Scientist: The target is the glycosyl transferase family 28 C-terminal domain-containing protein from unclassified Bacteroidota.
Target sequence: MDIYRNVAVISGLEPHRTILQERLLKLFARKAEKSLIVEGKPADTVRHRQIYGVDVVSHLDDTDLAFVLQNADNIYCRSGYSTLMDLYALGINRATLIPTPGQTEQEYLAEYFANKGFEVMKQWEV
Starting binder, the first parent: MSREEREELKRNPKEFLEELNSPRFRKRFISLGGVKREERLEEFKEIMKEFFREIMKKLEEEEEEQ

Modelled complex:
């Protein structure tokens, strides 16, 4: 598993999953360092491709997920319970949280965790 | 916040905290948490309890203002 300085772990339902992925692709394509987007699309096999110089994978097992997150400088993810739990399990206390538009619990979680040192972006600001 | 969203937030805390004690969620910390997994799980539980207390207070204040 390679080291990526910018890592996004996307989750949740369509259409917002795709909307966020497209915005993060544009953001990451401008960066000099290696970037990875984890699509949140589990399947029988991991699919890997490159789009605009950004690595895009369908999903990662726990070992690979832990490795890429623990070596990243910049992490982008949703502010859902499961995602925040994963960050805490890994001892990660910095990320940019992007709540799903219209998901009130994610919006409240993002606001709460901003007070704990996390950064927050609205999806349309990405 | 809509009335439906407010009611959903009031229902979820107890169910979510119970889910954190489930074998599935404990397995997640075993898979990801390394040598500090128990400490990190307990920290996460305490943070989520604090979050839900804060949300419940916020909802109660909004109802009193109406």
């Amino acid at each position: 598993m390679d080291i990526y300085r910018n890592v996004a772990v996307i989750s949740g339902l369509e259409p917002h999953r795709t909307i966020l992925q497209e915005r993060l692709l544009k953001l990451f394509a401008r960066k000099a360092e290696k970037s990875l987007i984890v699509e949140g699309k589990p399947a029988d096999t991991v699919r890997h491709r490159q789009i605009y110089g950004v690595d895009v994978v369908s999903h990662l097992d726990d070992t690979d997920l832990a490795f890429v997150l623990q070596n990243a400088d910049n992490i982008y993810c949703r502010s859902g319970y499961s995602t925040l739990m994963d960050l805490y399990a890994l001892g990660i206390n910095r990320a940019t949280l992007i709540p799903t538009p219209g998901q009130t619990e994610q919006e409240y979680l993002a606001e709460y965790f901003a007070n704990k040192g996390f950064e927050v972006m609205k999806q349309w600001e990405v | 916040m809509s009335r439906e969203e407010r009611e959903e937030l009031k229902r979820n805390p107890k169910e979510f905290l119970e889910e954190l004690n489930s074998p599935r969620f404990r397995k997640r910390f075993i898979s990801l948490g390394g040598v500090k997994r128990e400490e990190r799980l307990e920290e996460f539980k305490e943070i989520m309890k604090e979050f839900f207390r804060e949300i419940m207070k916020k909802l109660e204040e909004e109802e009193e203002e109406q």

Colleague: Nothing here has been tested in the lab: the structures and the effects on binding all come from a model's predictions.

Scientist: Does the Phe25Tyr + Gly33Arg variant bind the target more tightly than the parent does?

Colleague: No, far less tightly, by prediction, so the starting design stays the parent. Both positions are in the binder's second helix. In the parent, Phe25 packs against target Met85, and Gly33 just reaches target Ala89. The model finds no reliable placement for the variant, so there are no new contacts to read. One possible reason is that a bulky, charged arginine replaces the smallest residue, but the pair can't be separated.

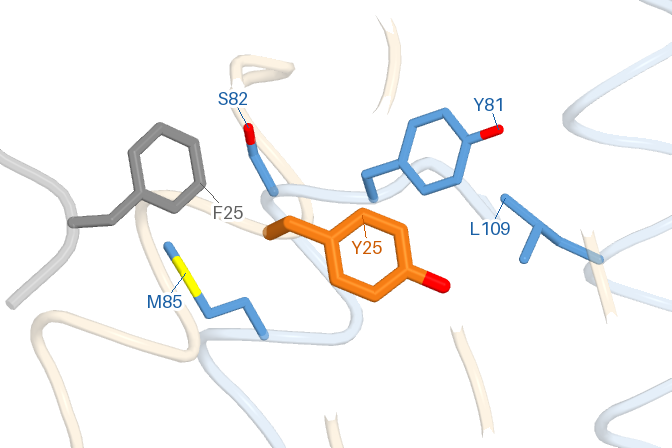
Phe25Tyr laid onto the parent's pose, with the old side chain in gray, the new one in orange and target residues Tyr81, Ser82, Met85 and Leu109 in blue. These views use one predicted model apiece and draw its polar contacts as dashes; the text goes by what most predictions agree on, which may be fewer bonds.

Scientist: Next, Arg40Leu + Lys58Met, both in the third helix. Do these substitutions tend to improve or spoil binding to the target?

Colleague: They tend to spoil it, the model predicts, and the parent is kept. Arg40 hydrogen-bonds to the backbone of target Ala89 and packs on Ala89 and Gly91; Leu40 packs on target Tyr88 instead. Lys58 packs on target Tyr108 and forms a salt bridge with target Glu111, whereas Met58 has no steady contact. The binder also shifts in its site. A likely reason is that neither new side chain can replace the lost polar and charged interactions.

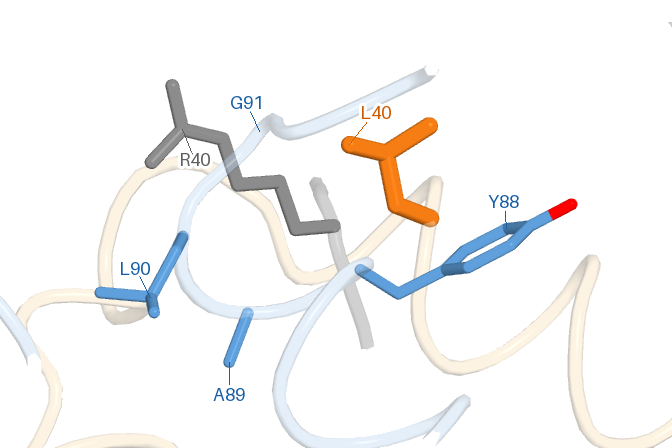
Arg40Leu beside target residues Tyr88, Ala89, Leu90 and Gly91.

Scientist: Would you expect Phe16Leu + Phe51Trp to destabilise the binder–target complex?

Colleague: Yes, the complex is predicted to be less stable, and the parent doesn't change. Phe16, in the first helix, packs on target Tyr81, and so does Leu16. Phe51, in the third, packs on target Tyr108, Leu109 and Tyr112; Trp51 keeps all three and adds Tyr81 and Glu105. The contact list therefore doesn't explain the loss. Perhaps leucine, which isn't aromatic, is a poorer partner for Tyr81, or tryptophan is too large for its place.

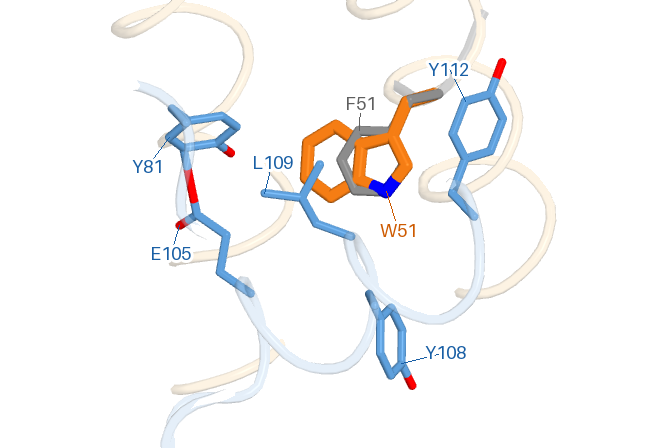
Phe51Trp beside target residues Tyr81, Glu105, Tyr108, Leu109 and Tyr112.

Scientist: Is binding to the target enhanced by the Phe29Leu + Leu32Arg variant?

Colleague: No, it's greatly diminished in the prediction, and the parent remains. These are second-helix neighbours. Phe29 packs on target Met85 and Ala89, but Leu29 keeps only Met85. Leu32 packs on target Asp62, Asp86, Ala89 and Leu90. Arg32 gains salt bridges with both aspartates but loses Ala89 and Leu90, while the binder's Arg28 loses its own salt bridge with Asp62. The new charge pairs probably don't make up for the lost nonpolar packing.

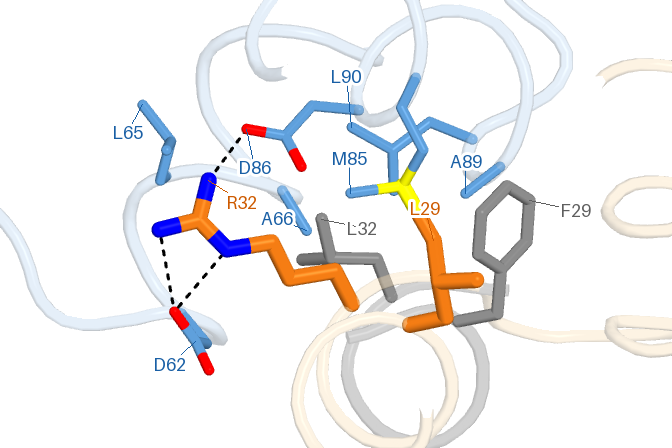
Phe29Leu and Leu32Arg beside target residues Asp62, Leu65, Ala66, Met85, Asp86, Ala89 and Leu90.

Scientist: State how Leu9Ile + Pro13Ile alters the interaction between the binder and the target.

Colleague: The interaction is enhanced, according to the model, so this variant becomes the parent. Both residues are in the first helix. Leu9 packs on target Glu105 and Tyr108; Ile9 packs on Thr104 and Glu105. Pro13 has no steady contact, and Ile13 only just reaches target Tyr81. The contacts change too little to account for the gain. Proline generally fits poorly inside a helix, so its removal may help the binder hold its shape, but that is an inference.

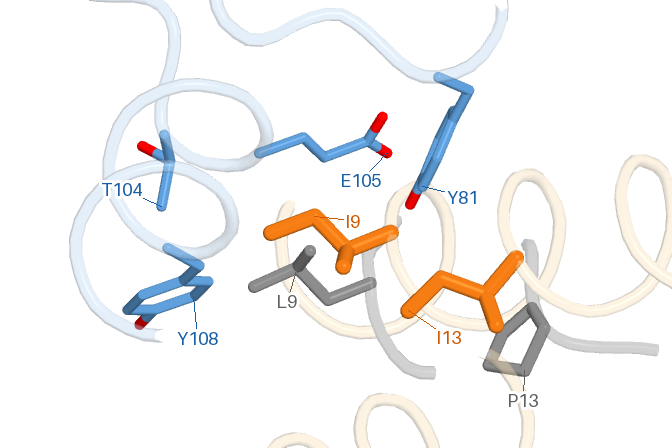
Leu9Ile and Pro13Ile beside target residues Tyr81, Thr104, Glu105 and Tyr108.

Scientist: With Ile9 and Ile13 now in the parent, rate Glu50Ile + Ile55Asp as a modification to the binder's binding.

Colleague: Harmful, most likely, and by a wide margin in the prediction; the parent stands. In the third helix, Glu50 hydrogen-bonds to target Tyr112, packs on it, and forms a salt bridge with target Lys116. Ile55 packs on target Tyr108. The model can't place the variant reliably. The two substitutions put a nonpolar side chain where a charged one was paired and a charge where a nonpolar one was packed, which probably suits neither spot.

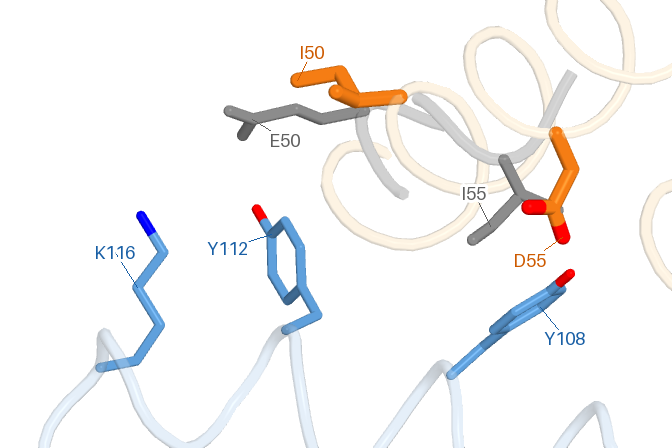
Glu50Ile and Ile55Asp beside target residues Tyr108, Tyr112 and Lys116.

Scientist: Does the Phe16Lys + Phe29Leu variant bind the target more tightly than the parent does?

Colleague: No, much less tightly, the model predicts, so the parent is unchanged. Lys16 still packs on target Tyr81, as Phe16 does. Leu29 this time keeps target Ala89 but loses Met85. Nearby in the first helix, Ile9 stops packing on target Glu105, and Asn12 loses both its hydrogen bond to Glu105 and its packing there. Losing two aromatic rings from a largely nonpolar surface is a plausible cause, with the shares unknown.

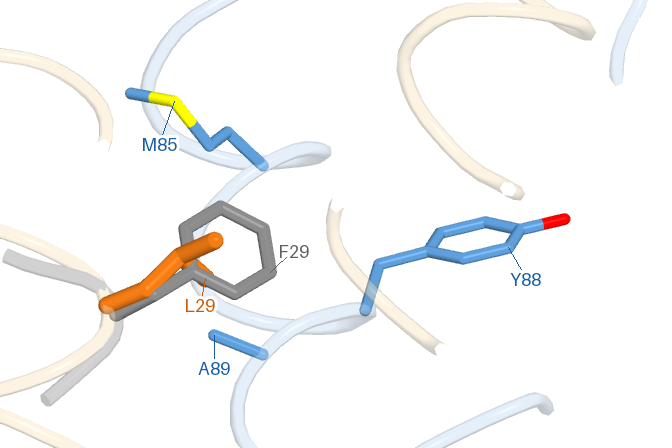
Phe29Leu beside target residues Met85, Tyr88 and Ala89.

Scientist: Do the substitutions Arg37Ala + Lys58Arg tend to improve or spoil binding to the target?

Colleague: They tend to improve it, by prediction, and the variant becomes the new parent. Position 37, in the third helix, has no steady target contact with either residue. At position 58, arginine does what lysine did, packing on target Tyr108 and forming a salt bridge with target Glu111. Elsewhere, the binder's Leu32 packs on target Ala89 and its Glu43 on target Tyr88. The contacts at the substituted positions don't explain the gain, though keeping a positive charge opposite Glu111 is sensible chemistry.

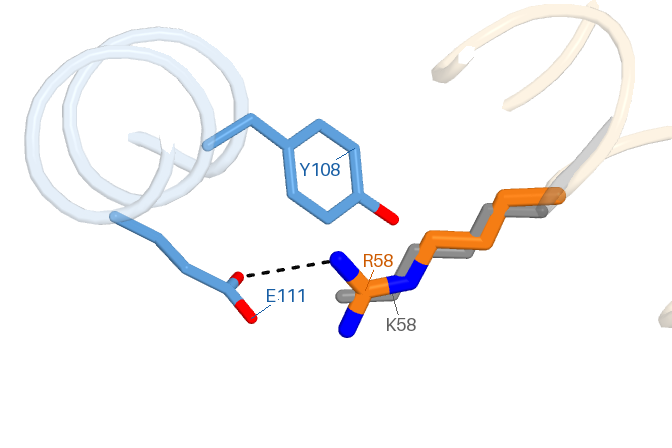
Lys58Arg beside target residues Tyr108 and Glu111.

Scientist: That parent now carries Ala37 and Arg58. Would you expect Ile9Tyr + Ile47Trp to destabilise the complex?

Colleague: Yes, strongly, in the model's view, and the parent is retained. Tyr9 packs on target Glu105 and Tyr108, giving up Thr104. Ile47, in the third helix, packs on target Tyr88, Tyr112 and Phe113; Trp47 keeps these, adds Lys116, and its backbone hydrogen-bonds to Tyr112. Yet Glu50 loses its salt bridge with Lys116. Two much larger side chains may crowd the interface, so that extra contacts come at the expense of the overall fit.

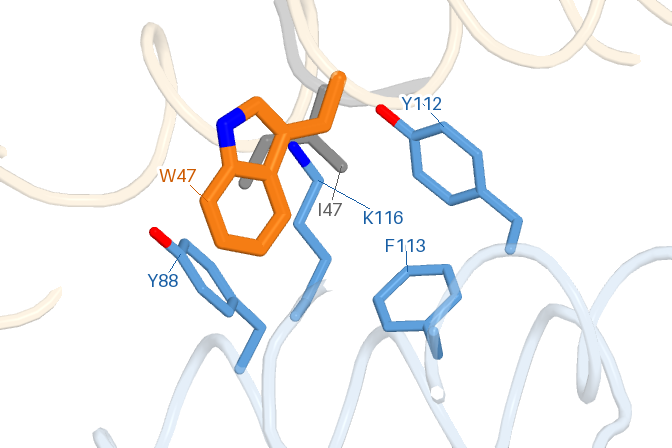
Ile47Trp beside target residues Tyr88, Tyr112, Phe113 and Lys116.

Scientist: Is binding enhanced by the Glu50Trp + Phe52Met variant?

Colleague: No, the prediction has it greatly diminished, and the parent holds. Trp50 still packs on target Tyr112 but loses Glu50's hydrogen bond to that tyrosine and its salt bridge with target Lys116. Phe52, also in the third helix, has no steady contact in this parent, while Met52 packs on target Tyr81. That added contact doesn't rescue the variant. The likeliest reason is that tryptophan has no charge to pair with Lys116.

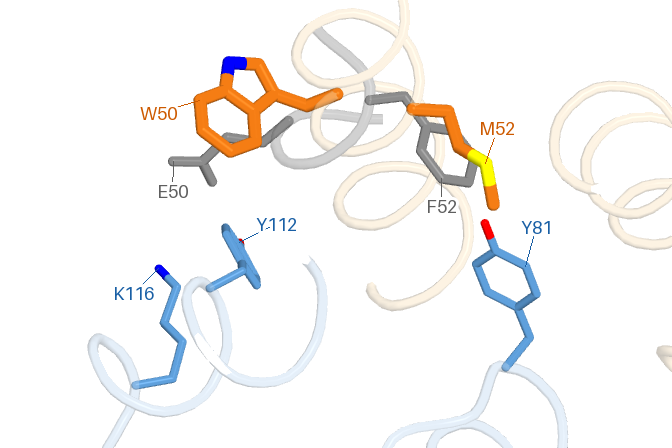
Glu50Trp and Phe52Met beside target residues Tyr81, Tyr112 and Lys116.

Scientist: State how Asn12Gln + Phe44Leu alters the interaction.

Colleague: It leaves the interaction about unaltered, as far as the model can tell, so the parent stays. Asn12, in the first helix, hydrogen-bonds to target Glu105 and packs on it; Gln12 only grazes it. Phe44, in the third, packs on target Leu84, Met85 and Tyr88, and Leu44 keeps the last two. The binder's Glu43 gains a hydrogen bond to Tyr88, which may offset some of the losses. Leucine is still nonpolar, which probably helps position 44 tolerate it.

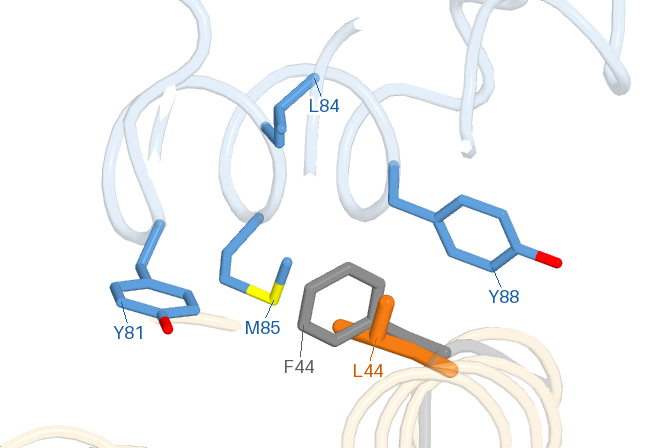
Phe44Leu beside target residues Tyr81, Leu84, Met85 and Tyr88.

Scientist: Rate Phe16Tyr + Glu50Lys as a modification to the binder's binding.

Colleague: Neutral, most likely: the predicted change is too small to replace the parent. Tyr16 keeps the packing on target Tyr81 and adds a hydrogen bond to target Glu105. Lys50 loses the hydrogen bond to target Tyr112 and the salt bridge with target Lys116, and hardly meets Tyr112. Lysine facing lysine offers no charge pairing, so the gain at position 16 may be balancing a loss at 50. The pair can't prove that.

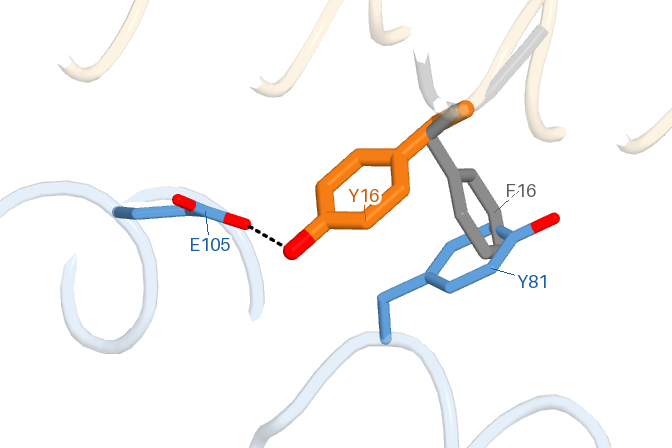
Phe16Tyr beside target residues Tyr81 and Glu105.

Scientist: Does the Leu32Met + Glu54Phe variant bind more tightly than the parent?

Colleague: No, about as tightly, by prediction, and the parent remains. Met32 keeps all of Leu32's packing, on target Asp62, Asp86, Ala89 and Leu90, and adds Ala66. Glu54, in the third helix, packs on target Tyr112; Phe54 does too and adds Glu111. Against that, the binder's Glu43 and Glu50 lose packing on Tyr88 and Tyr112. Methionine is flexible and nonpolar like leucine, so an even trade at position 32 is reasonable.

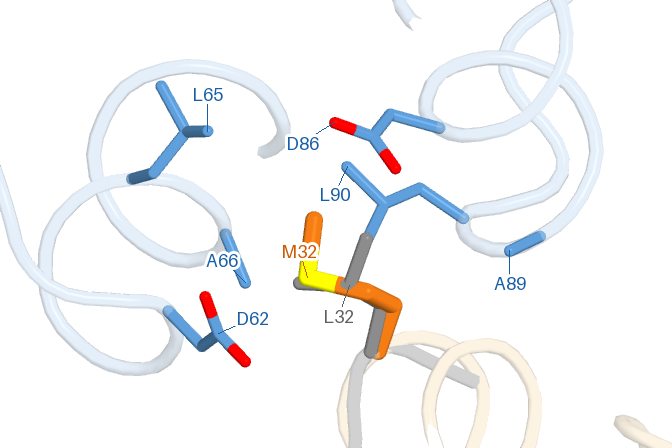
Leu32Met beside target residues Asp62, Leu65, Ala66, Asp86, Ala89 and Leu90.

Scientist: Do Phe44Tyr + Leu59Lys, both in the third helix, tend to improve or spoil binding?

Colleague: They tend to spoil it, and badly, in the prediction; the parent is kept. That isn't obvious locally. Tyr44 keeps Phe44's packing on target Leu84, Met85 and Tyr88 and adds a hydrogen bond to the backbone of target Tyr81. Leu59 scarcely meets target Tyr108, while Lys59 packs on it and hydrogen-bonds to it. But in the first helix, Ile9 loses its packing on target Thr104 and Glu105, and Asn12 its hydrogen bond to Glu105. Those losses may matter more, though the contacts don't settle it.

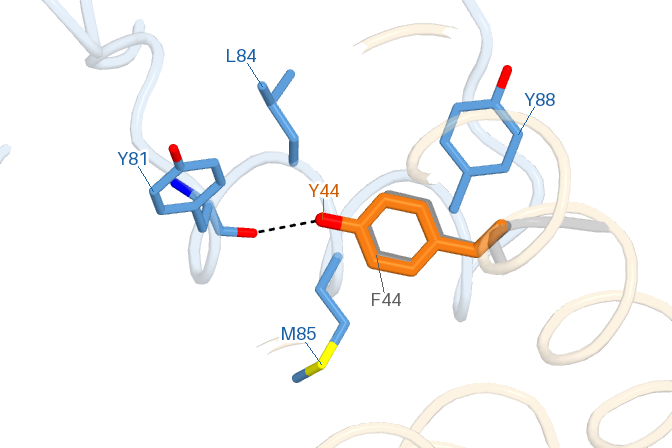
Phe44Tyr beside target residues Tyr81, Leu84, Met85 and Tyr88.

Scientist: Would you expect Phe16Trp + Arg40Lys to destabilise the complex?

Colleague: Yes, the complex is likely destabilised, the model says, so the parent doesn't change. Trp16 packs on target Tyr81 and adds Glu105. Lys40 packs on target Tyr88 but loses Arg40's hydrogen bond to the backbone of target Ala89 and its packing on Ala89 and Gly91. Glu50's salt bridge with target Lys116 goes too. Lysine keeps the positive charge, so charge alone probably isn't what makes Arg40 useful.

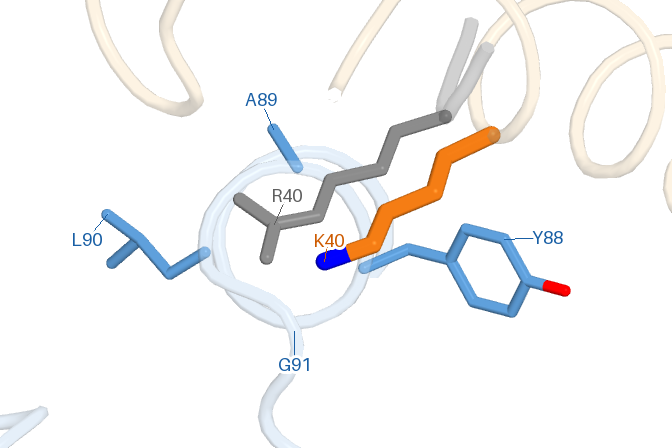
Arg40Lys beside target residues Tyr88, Ala89, Leu90 and Gly91.

Scientist: Is binding to the target enhanced by the Phe44Met + Leu59Tyr variant?

Colleague: Yes, enhanced, by prediction, and it becomes the parent. Met44 packs on target Met85 and Tyr88, giving up Leu84. Tyr59 packs on target Tyr108 and hydrogen-bonds to it, where Leu59 made only slight contact. Ile9 now packs on Tyr108 as well, and the binder's Met48 on Met85. A tyrosine can offer both an aromatic ring and a polar group to Tyr108, a likely contribution, but the two substitutions weren't separated.

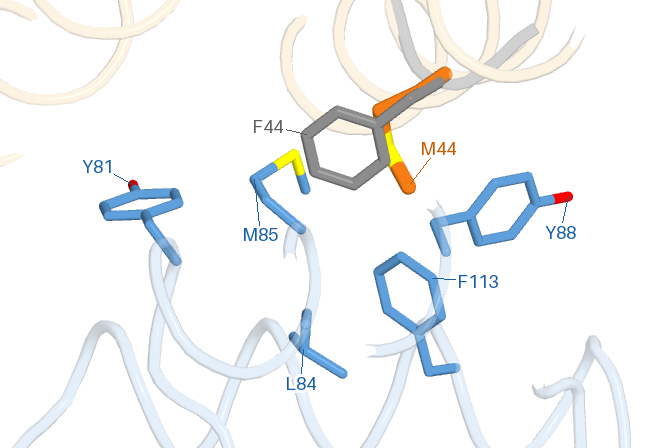
Phe44Met beside target residues Tyr81, Leu84, Met85, Tyr88 and Phe113.

Scientist: Working from the parent with Met44 and Tyr59, state how Arg40Phe + Glu50Trp alters the interaction.

Colleague: The interaction is greatly diminished, the model predicts, and the parent stays. Arg40 packs on target Tyr88 and Gly91 and hydrogen-bonds to the backbone of Ala89; Glu50 has its hydrogen bond to target Tyr112 and salt bridge with target Lys116. The variant gets no dependable placement. Replacing two charged residues with large nonpolar ones probably removes pairings that the site rewards.

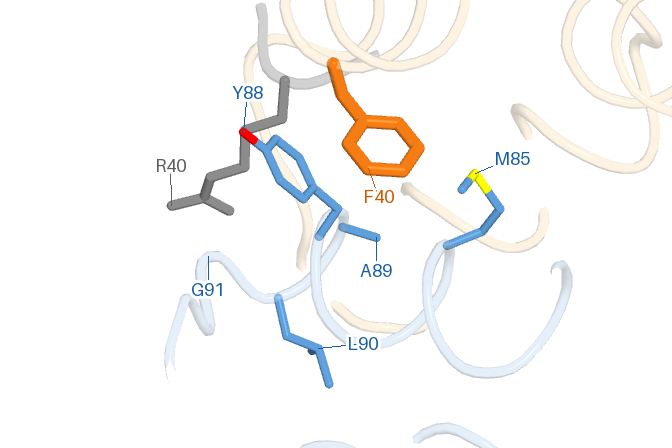
Arg40Phe laid onto the parent's pose, beside target residues Met85, Tyr88, Ala89, Leu90 and Gly91.

Scientist: Rate Met1Pro + Glu54Lys as a modification.

Colleague: Neutral, most likely, in the model's estimate, so the parent is kept. Met1, in the loop before the first helix, touches target Thr104 and Tyr108 only lightly, and so does Pro1. Glu54 and Lys54 both pack on target Tyr112. The backbone of Ile47 gains a hydrogen bond to Tyr112, with no clear benefit. With so little altered at either position, an even result is unsurprising.

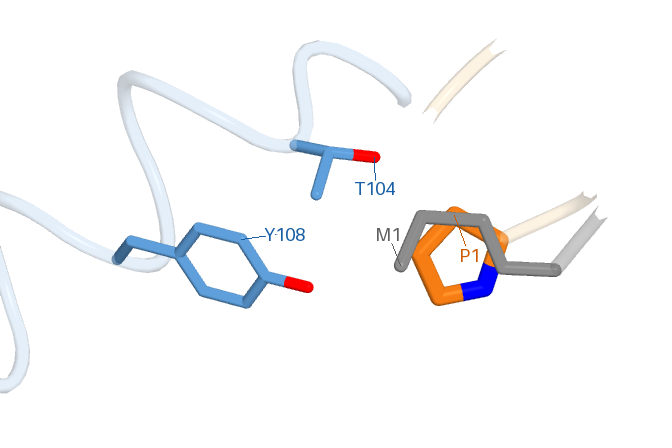
Met1Pro beside target residues Thr104 and Tyr108.

Scientist: Which design is the overall best, then?

Colleague: The Phe44Met + Leu59Tyr variant, which also carries Leu9Ile, Pro13Ile, Arg37Ala and Lys58Arg. It is predicted to bind far better than the starting design.
Best design: MSREEREEIKRNIKEFLEELNSPRFRKRFISLGGVKAEERLEEMKEIMKEFFREIMKRYEEEEEEQ

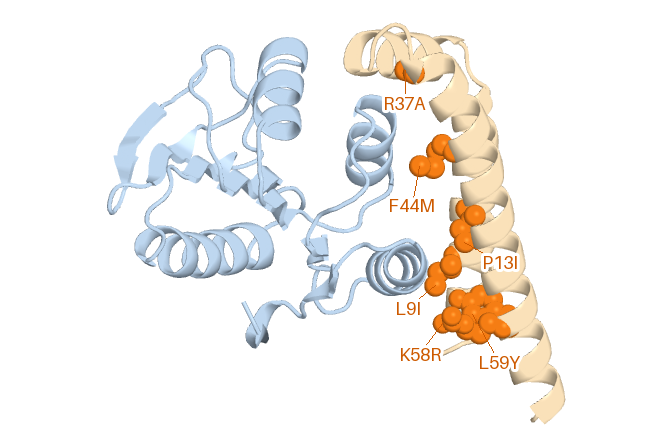
The whole final complex, with the target in pale blue, the binder in pale orange, and the side chains that differ from the start as orange spheres.

Scientist: What does this target want from a binder?

Colleague: The predictions favor a nonpolar core with charged and polar partners around it. In the second helix, Phe29 and Leu32 cover target Met85, Ala89 and Leu90. Both variants with Leu29 do much worse, though each has a second substitution. Position 32 seems to accept methionine, while arginine appears only in a poor pair. At 16, the predictions favor phenylalanine or tyrosine against target Tyr81; leucine, lysine and tryptophan all come in losing pairs.

In the third helix, position 44 suits a flexible nonpolar side chain: methionine is in a winning pair, leucine in a neutral one, tyrosine in a poor one. Arg40 looks worth keeping, since leucine, lysine and phenylalanine all accompany losses. Glu50 pairs with target Tyr112 and Lys116; isoleucine and tryptophan there go with large losses, while lysine is tolerated alongside Tyr16. Position 58 wants a positive charge facing target Glu111, and 59 favors tyrosine against target Tyr108, where lysine does badly in its pair.

In the first helix, isoleucine at 9 is favored over a bulky tyrosine. Positions 1 and 54 look permissive. What to avoid is burying a charge in the nonpolar patch, swapping Arg40 or Glu50 for greasy side chains, and counting contacts as proof: several variants gain contacts and are still predicted to bind worse. Since every variant changes two residues, each of these lessons is a lead to test one substitution at a time.